Designing an antibody Fv against a Maritalea MarR regulator

The target is a MarR family winged helix-turn-helix transcriptional regulator from Maritalea: MAKKTENTLLFALIEAGALSRQAALAPLRELGLLPGDDAILLWLNGNPETEFSEMVFELGLEKQTLRTVLFRFQNTGLVTCVPTQNTNDLDVSLTEGGQRLIDALEHHWRTLDKQLRAQLQPKKSKKLKKALHKLADSF

The starting Fv, with VH and VL each numbered sequentially: VH: EVQLVESGGGLVQPGGSLRLSCAASGFTISDYLMHWVRQAPGKGLEWVAVIYPKKGNAAYADSVKGRFTISADTSKNTAYLQMNSLRAEDTAVYYCARTKGLLDPKDAYWGQGTLVTVSS VL: DIQMTQSPSSLSASVGDRVTITCRASQDVSLALAWYQQKPGKAPKLLIYSADNLQSGVPSRFSGSGSGTDFTLTISSLQPEDFATYYCQQYIELPATFGQGTKVEIK

Predicted complex (target, then binder):
């Protein structure tokens, strides 16, 4: 039974996904980041000026968890937190330092992607990418 | 050299008004948050207000909301606190301070304060 | 609002003594806690930020510890210039709030 399960498409997807995530997380320690910080920073890259309350809603994080994350980000120079116009909420903005760190994360991502494509050859990589998108749309 | 010089304090009657100034030198106030913090005689510290001069965003302690207005003039590198409807409990030394952000105190710098006395 | 409570309100100590001041927050402030020193007629001076990080130019006899709700400032060997009032302050949210202060006096 275990050998038959290991040969399934589902098992291959889970294993490849887990290993790919682990490889993508590898540079976080060297950058002084915790797992999950990369997702918040990448979200901020798409939403570079935002309110704390919007971040809580959109990221689905507990308020105290997000305050702790923003505290670390401000203290390492990745974001600036200022008062929101006419309220006691926070406006969160990426700094140049935050942008440079995001650029480094994206560079690592692209480097890993190149290595994966090289192992699979370009034509097979394109077919696999299309198949994965189709599969993701079915869930 | 970073300096913050507060001025405009003095004696005022209850219900009166004062405008405090915080003249900054050695840095550009639009790169920072500017705060007012007060200390009643023989008492502890109470945060009053903050402004982000670059955008004009401001926040206030509940004890002063509706009576005090913080503002900044970036061309004069100066922050202000307009204090209206003054009460005896507003008697304090008022300090101006800067911070780099709400969650980052390590560039914090404080002026020497100006005394406001609200008395009949 | 987050309330900050210091203990003790005052203490008497001699030069060379080890001094410990505690600060309790009414709710979790993570590591967003600062310690200030204030001498009479002077503005507060930042000593410790992020609970345990020594501000530049502050002597190494000062140290901070704690997280969440319970924090401690320690002076390992009290010096004549350390007789002052000490305040903790949370900065995780507005309004920023201070402890009531701890006065350190000459015994």
């Amino acid at each position: 039974m275990a050998k038959k399960t290991e040969n399934t498409l589902l098992f291959a997807l889970i294993e490849a996904g887990a290993l790919s995530r682990q490889a993508a997380l590898a540079p976080l320690r060297e950058l002084g980041l915790l797992p999950g910080d990369d997702a918040i920073l990448l979200w901020l890259n798409g939403n570079p000026e935002t309110e704390f309350s919007e971040m809580v809603f959109e990221l689905g994080l507990e308020k105290q968890t997000l305050r702790t994350v923003l505290f670390r980000f401000q203290n390492t120079g990745l974001v600036t937190c200022v008062p929101t116009q006419n309220t006691n909420d926070l406006d969160v903005s990426l700094t140049e330092g935050g942008q440079r760190l995001i650029d480094a994360l994206e560079h690592h991502w692209r480097t890993l992607d190149k290595q994966l494509r090289a192992q699979l050859q370009p034509k097979k990589s394109k077919k696999l990418k299309k198949a994965l998108h189709k599969l993701a749309d079915s869930f | 050299e970073v300096q913050l010089v507060e001025s405009g304090g003095g004696l005022v009657q209850p219900g009166g008004s004062l405008r405090l100034s915080c003249a900054a030198s050695g840095f550009t106030i639009s790169d920072y948050l500017m705060h007012w913090v007060r200390q009643a005689p023989g008492k502890g510290l109470e945060w009053v207000a903050v402004i982000y001069p670059k955008k004009g965003n401001a926040a206030y302690a509940d004890s002063v909301k509706g009576r005090f207005t913080i503002s900044a003039d970036t061309s004069k590198n100066t922050a202000y606190l307009q204090m209206n409807s003054l009460r005896a409990e507003d008697t304090a030394v008022y300090y101006c301070a800067r911070t780099k952000g709400l969650l980052d105190p390590k560039d914090a710098y404080w002026g020497q304060g100006t005394l406001v006395t609200v008395s009949s | 609002d987050i309330q900050m409570t210091q203990s003790p309100s005052s203490l008497s100590a001699s030069v060379g003594d080890r001094v410990t001041i505690t600060c309790r927050a009414s709710q979790d402030v993570s590591l967003a806690l600062a310690w200030y020193q204030q001498k009479p007629g002077k503005a507060p001076k930042l000593l410790i930020y992020s609970a345990d990080n020594l501000q530049s130019g502050v002597p190494s006899r000062f140290s901070g510890s704690g997280s969440g709700t319970d924090f401690t400032l320690t002076i390992s060997s009290l010096q004549p210039e350390d007789f002052a009032t000490y305040y903790c302050q949370q900065y995780i949210e507005l309004p920023a709030t201070f402890g009531q202060g701890t006065k350190v006096e000459i015994k």

All structures and binding effects here are computed, not measured.

1. VH V50 and A58 in CDR-H2 graze target P83, VH L102 in CDR-H3 packs against target C81, P83 and L90, and VL I92 against target R67 and F71. Does VH V50R + A58L + L102I with VL I92V impair binding? Yes, predicted binding is severely impaired, and no reliable pose emerges. The larger CDR-H2 side chains may crowd P83, though any of the substitutions could be responsible. The starting design remains the template.

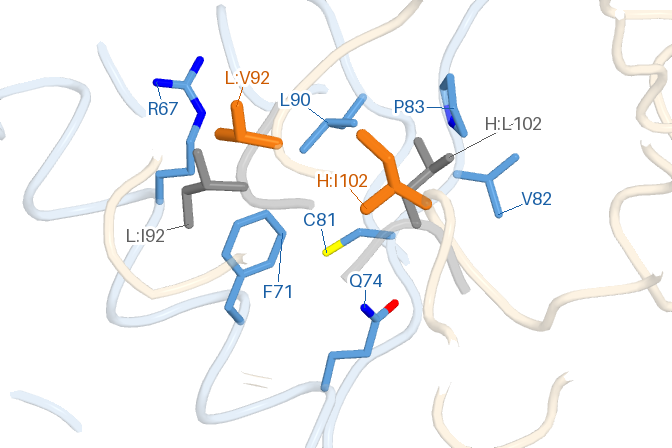
VH L102I and VL I92V near target R67, F71, C81 and P83, with old side chains gray, new ones orange and target residues blue. Only one of the repeated predictions is pictured each time, with dashes for its possible hydrogen bonds; a bond that most other predictions lack is treated as absent in the text.

2. VH L33 rests on target V82, VH D104 skims target Q74 and N75, and VL E93 forms a salt bridge with target R67. Is the VH L33F + D104N, VL E93Q version a better binder than the template? Yes, it is predicted to be better, and it becomes the template. F33 still covers V82, N104 hydrogen-bonds to N75, and Q93 trades the salt bridge for a hydrogen bond. VH N57 shifts from target T84 and Q85 toward V82, while VH L102 loses C81. A broader cover for valine and well-paired amides may both help.

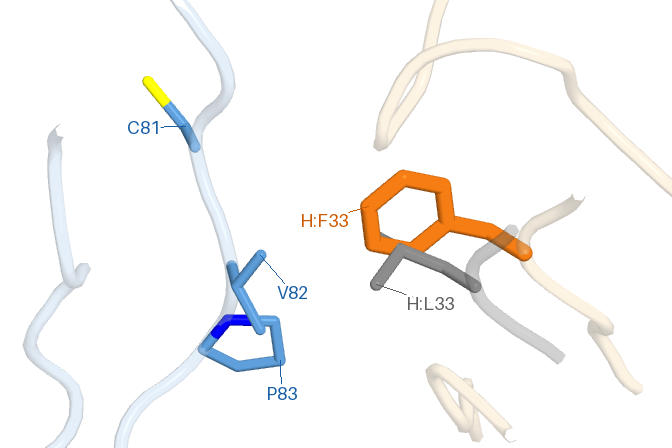
VH L33F beside target C81, V82 and P83.

3. VH F33 and Y52 both lie against target V82, and VH L102 against target P83. In what direction, if any, would VH F33H + Y52S + L102N move binding? Sharply downward in the prediction, with no dependable pose. All three replacements are more polar, which probably suits the nonpolar valine and proline of this target strand poorly.

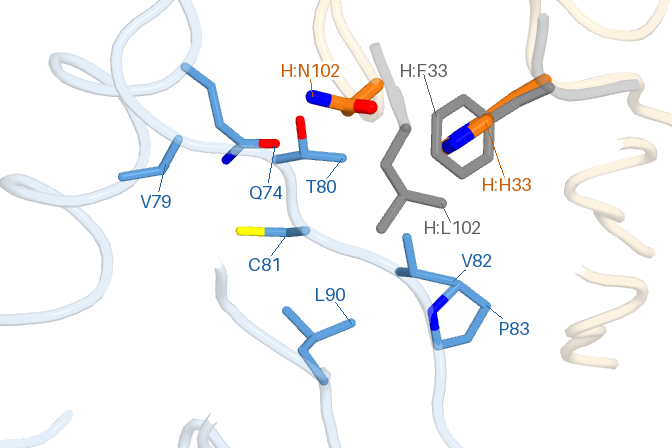
VH L102N and F33H, overlaid on the template's pose, near target C81, V82, P83 and L90.

4. VH Y52 contacts target V82, while VH K55 has no steady partner. In CDR-L1, the VL D28 backbone hydrogen-bonds to target Q64 and VL S30 sits against target T68. Does VH Y52L + K55E with VL D28L + S30Y impair binding? Yes, modelled binding suffers greatly, and the placement is uncertain. Tyrosine may be too large where serine meets the helix, and leucine may cover V82 less well than a ring.

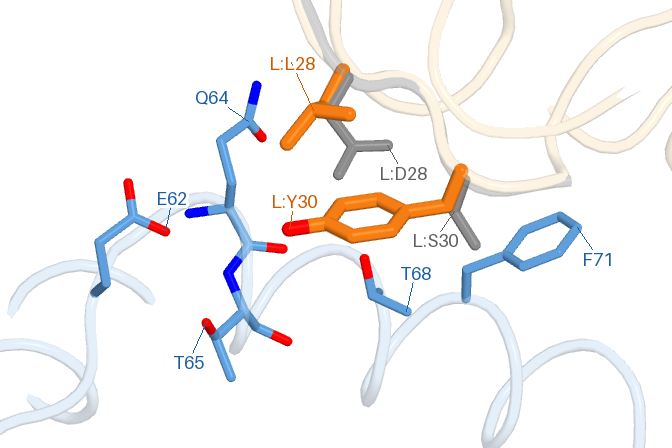
VL S30Y and D28L, overlaid on the template's pose, near target Q64, T65 and T68.

5. VL Q93 hydrogen-bonds to target R67, whereas VH T99, VL D52 and VL A96 make no lasting contact. Would VH T99S with VL D52S + Q93E + A96Y give a better binder? No, a much poorer one is predicted. Yet E93 restores the salt bridge, VH L102 gains target C81 and V82, and VH L103 reaches target Q74. The other substituted residues still have no steady partner, so the contacts do not explain the loss.

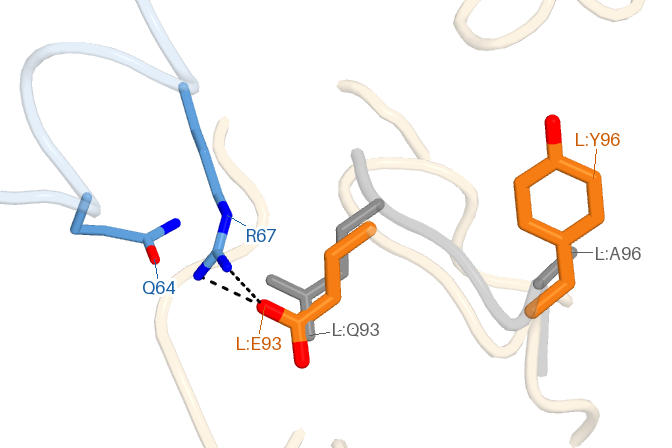
VL Q93E and A96Y with target Q64 and R67.

6. VH F33 covers target V82 and VL L31 leans on target F71, while VH A58 brushes target P83 and T84, and VL Q27 target Q64. Which way, if any, would VH F33L + A58Y with VL Q27S + L31V move binding? Far downward, by computation, and no convincing pose is found. The starting design docks with L33, so that reversal alone is an unlikely explanation. Bulk at VH 58 or a shorter reach toward F71 may contribute.

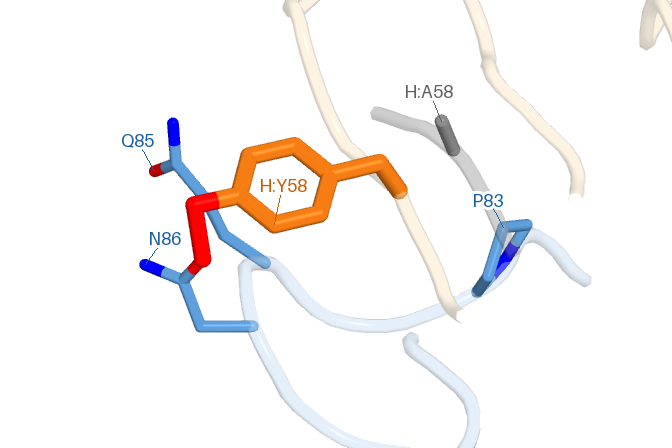
VH A58Y near target P83, Q85 and N86.

7. VH N104 hydrogen-bonds to target N75; VH L103, VH P105 and VL N53 have no steady target contacts. Does VH L103F + N104Q + P105L with VL N53S impair binding? No, it improves predicted binding, and this variant becomes the template. F103 packs against target Q74, C81 and L90, and its backbone hydrogen-bonds to Q74 and N75. Q104 now simply rests on N75, while L105 and S53 make no lasting contact. VH L102 regains C81, and VL L31 loosens from target F71. The ring plausibly fills a space between helix and strands, although no variant isolates its effect.

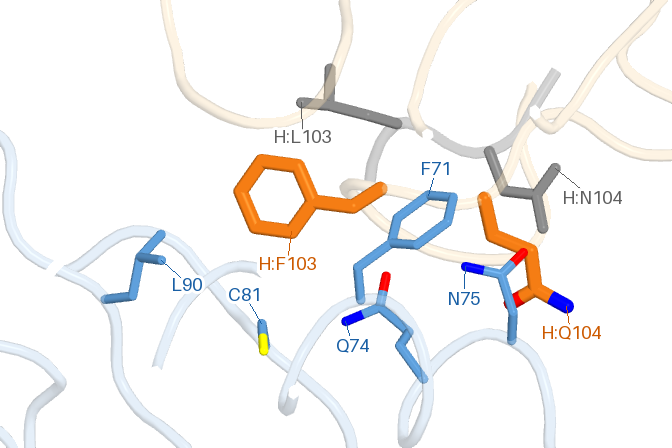
VH L103F and N104Q among target Q74, N75, C81 and L90.

8. VH F33 meets target V82, VH F103 spans target Q74, N75, C81 and L90, and VL A32 lies against target F71. Is the VH F33D + F103H, VL A32Y version a better binder than the template? No, it is expected to be far poorer, and it has no trustworthy pose. Aspartate puts a charge beside valine, histidine is more polar than phenylalanine, and tyrosine may not fit where alanine meets F71.

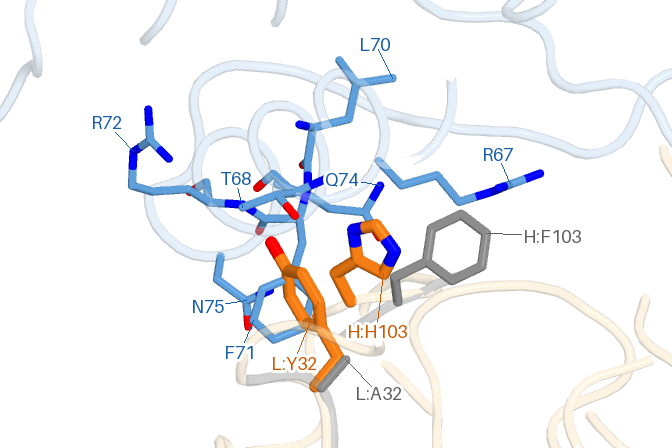
VH F103H and VL A32Y, overlaid on the template's pose, near target F71, Q74 and N75.

9. VH F33 and F103 contact target V82 and the Q74/C81/L90 patch respectively. VL D28 bonds through its backbone to target Q64, which VL V29 only grazes. In what direction, if any, would VH F33S + F103H with VL D28N + V29Y move binding? Steeply downward in the model, with the docking unresolved. Again both phenylalanines give way to polar residues, which suggests a need for nonpolar cover, though Y29 could also distort CDR-L1.

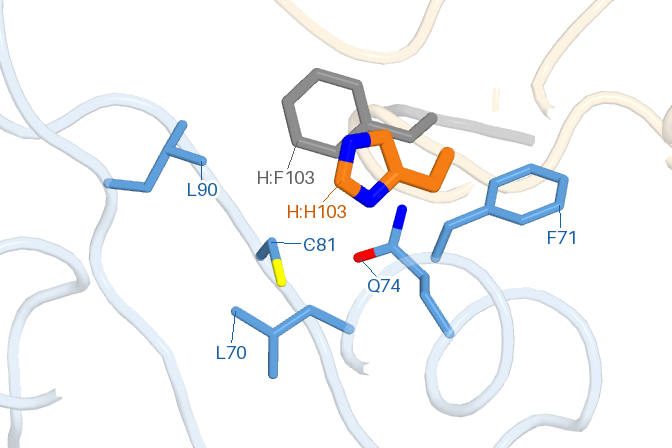
VH F103H near target F71, Q74, C81 and L90.

10. VH F33 and Y52 share target V82, and VL Y91 in CDR-L3 packs against target F71. Does VH F33G + Y52E with VL Y91V impair binding? Yes, the predicted loss is large. G33 makes no steady contact, E52 still touches V82, and V91 hardly reaches F71. VH N57 slips from V82 to target P83, and VH F103 loses its hydrogen bond to target N75. Removing three rings probably leaves both nonpolar sites poorly covered.

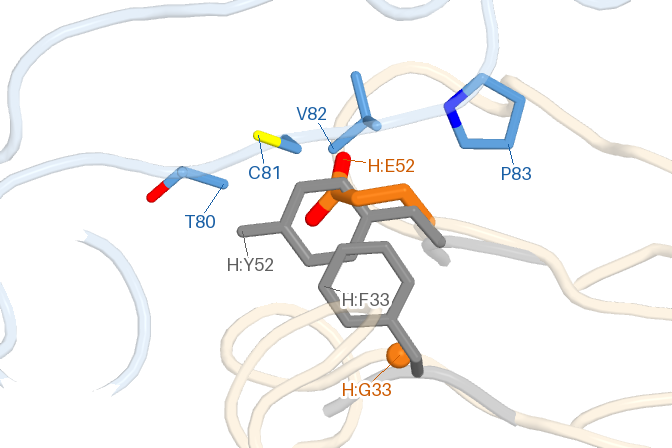
VH F33G and Y52E beside target T80, V82 and P83.

11. VH F33 sits on target V82, VL S30 on target T68, and VL I92 on target R67 and F71, the last of which VL L31 just brushes. Would VH F33Y with VL S30D + L31F + I92Y make a better binder? No, the calculation makes it much poorer and yields no firm pose. Two new rings may crowd F71, and the added hydroxyl or charge may lack a partner.

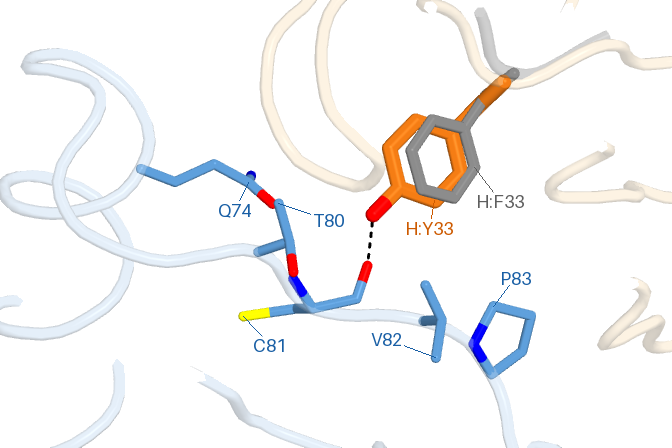
VH F33Y near target T80, C81, V82 and P83.

12. VH V50 lightly touches target P83, VH Q104 rests on target N75, and VL A32 on target F71. Which way, if any, would VH V50W + Q104H with VL A32M move binding? Strongly downward, as predicted, without a settled pose. Larger residues at VH 50 and VL 32 also accompany the losses in variants 1 and 8 respectively, so both sites may be short of room.

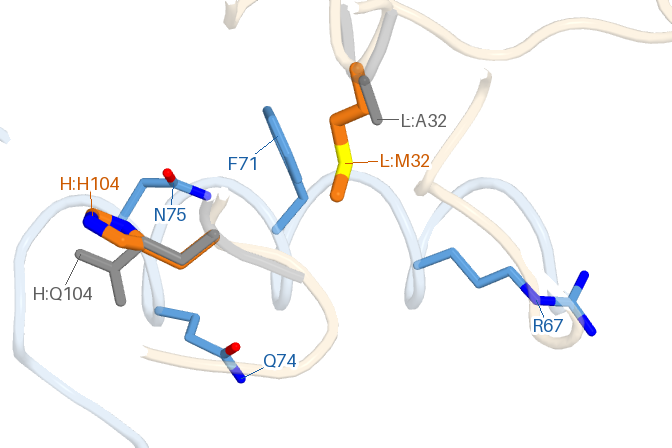
VH Q104H and VL A32M, overlaid on the template's pose, near target F71, Q74 and N75.

13. VH F103 engages target Q74, N75, C81 and L90, while VL Y91 and I92 meet target F71, with I92 also on target R67. Does VH F103T with VL Y91I + I92Q impair binding? Yes, computed binding falls heavily. T103 touches F71 and hydrogen-bonds to Q74 but reaches neither C81 nor L90. I91 has no steady contact, and Q92 keeps only R67. VH Y52 and N57 gain target T80 and P83, but VH L102 loses C81 and P83, and VL S30 loses target T68. The lost nonpolar packing likely outweighs these gains.

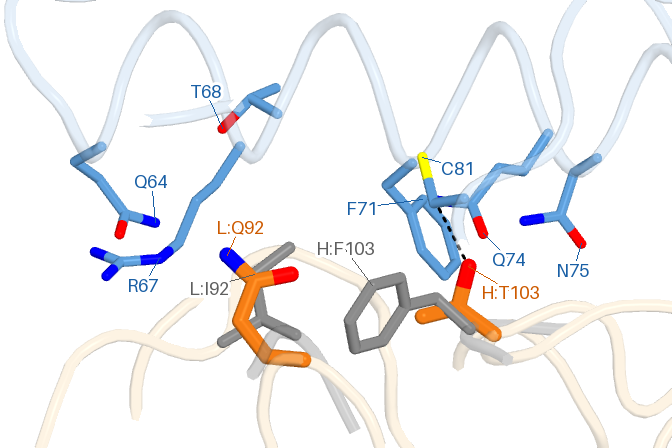
VH F103T and VL I92Q near target R67, F71, Q74 and C81.

14. VH L102 lies along target C81, V82 and P83 and bonds through its backbone to target Q74, which VH G101 skims. VL S30 contacts target T68, and VL S50 grazes target F71 and N75. Is the VH G101M + L102K, VL S30W + S50K version a better binder than the template? No, it is predicted to be far poorer, with no credible pose. Lysine would bring a charge onto the nonpolar strand, and the other replacements add bulk close to the helix.

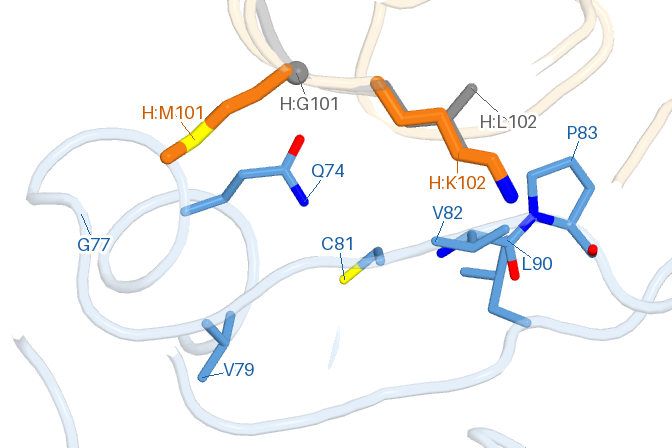
VH L102K and G101M, overlaid on the template's pose, near target Q74, C81, V82 and P83.

The best design overall is variant 7, carrying VH L33F + L103F + D104Q + P105L and VL N53S + E93Q. It is predicted to bind far better than the start, with moderate confidence in its interface: VH: EVQLVESGGGLVQPGGSLRLSCAASGFTISDYFMHWVRQAPGKGLEWVAVIYPKKGNAAYADSVKGRFTISADTSKNTAYLQMNSLRAEDTAVYYCARTKGLFQLKDAYWGQGTLVTVSS VL: DIQMTQSPSSLSASVGDRVTITCRASQDVSLALAWYQQKPGKAPKLLIYSADSLQSGVPSRFSGSGSGTDFTLTISSLQPEDFATYYCQQYIQLPATFGQGTKVEIK

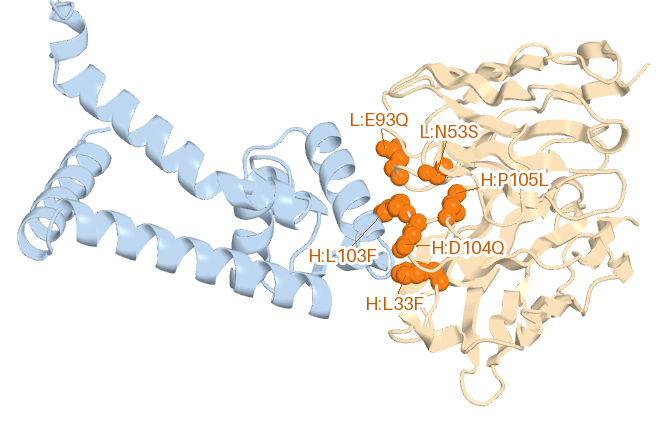
The final complex, with the target pale blue, the binder pale orange and side chains that differ from the start as orange spheres.

On the target's strands, the predictions favor nonpolar cover: VH F33 and Y52 over V82, VH L102 along C81 to P83, and VH F103 reaching C81 and L90. On its helical face, they favor VL A32, Y91 and I92 around F71 and a small VL S30 against T68. Hydrogen bonds complete the modelled interface, from the CDR-H3 backbone to target Q74 and N75, the VL D28 backbone to target Q64, VH N57 to the target P83 backbone, and VH K65 to target N88. Neutral amides at VH 104 and VL 93 suit target N75 and R67, and a salt bridge appears unnecessary.

The predictions disfavor small, polar or charged replacements at VH 33, 52, 102 and 103, smaller residues at VL 91, and added bulk at VH 50 and 58 or VL 30 and 32. Because every variant combines substitutions, these preferences are inferences from groups of changes.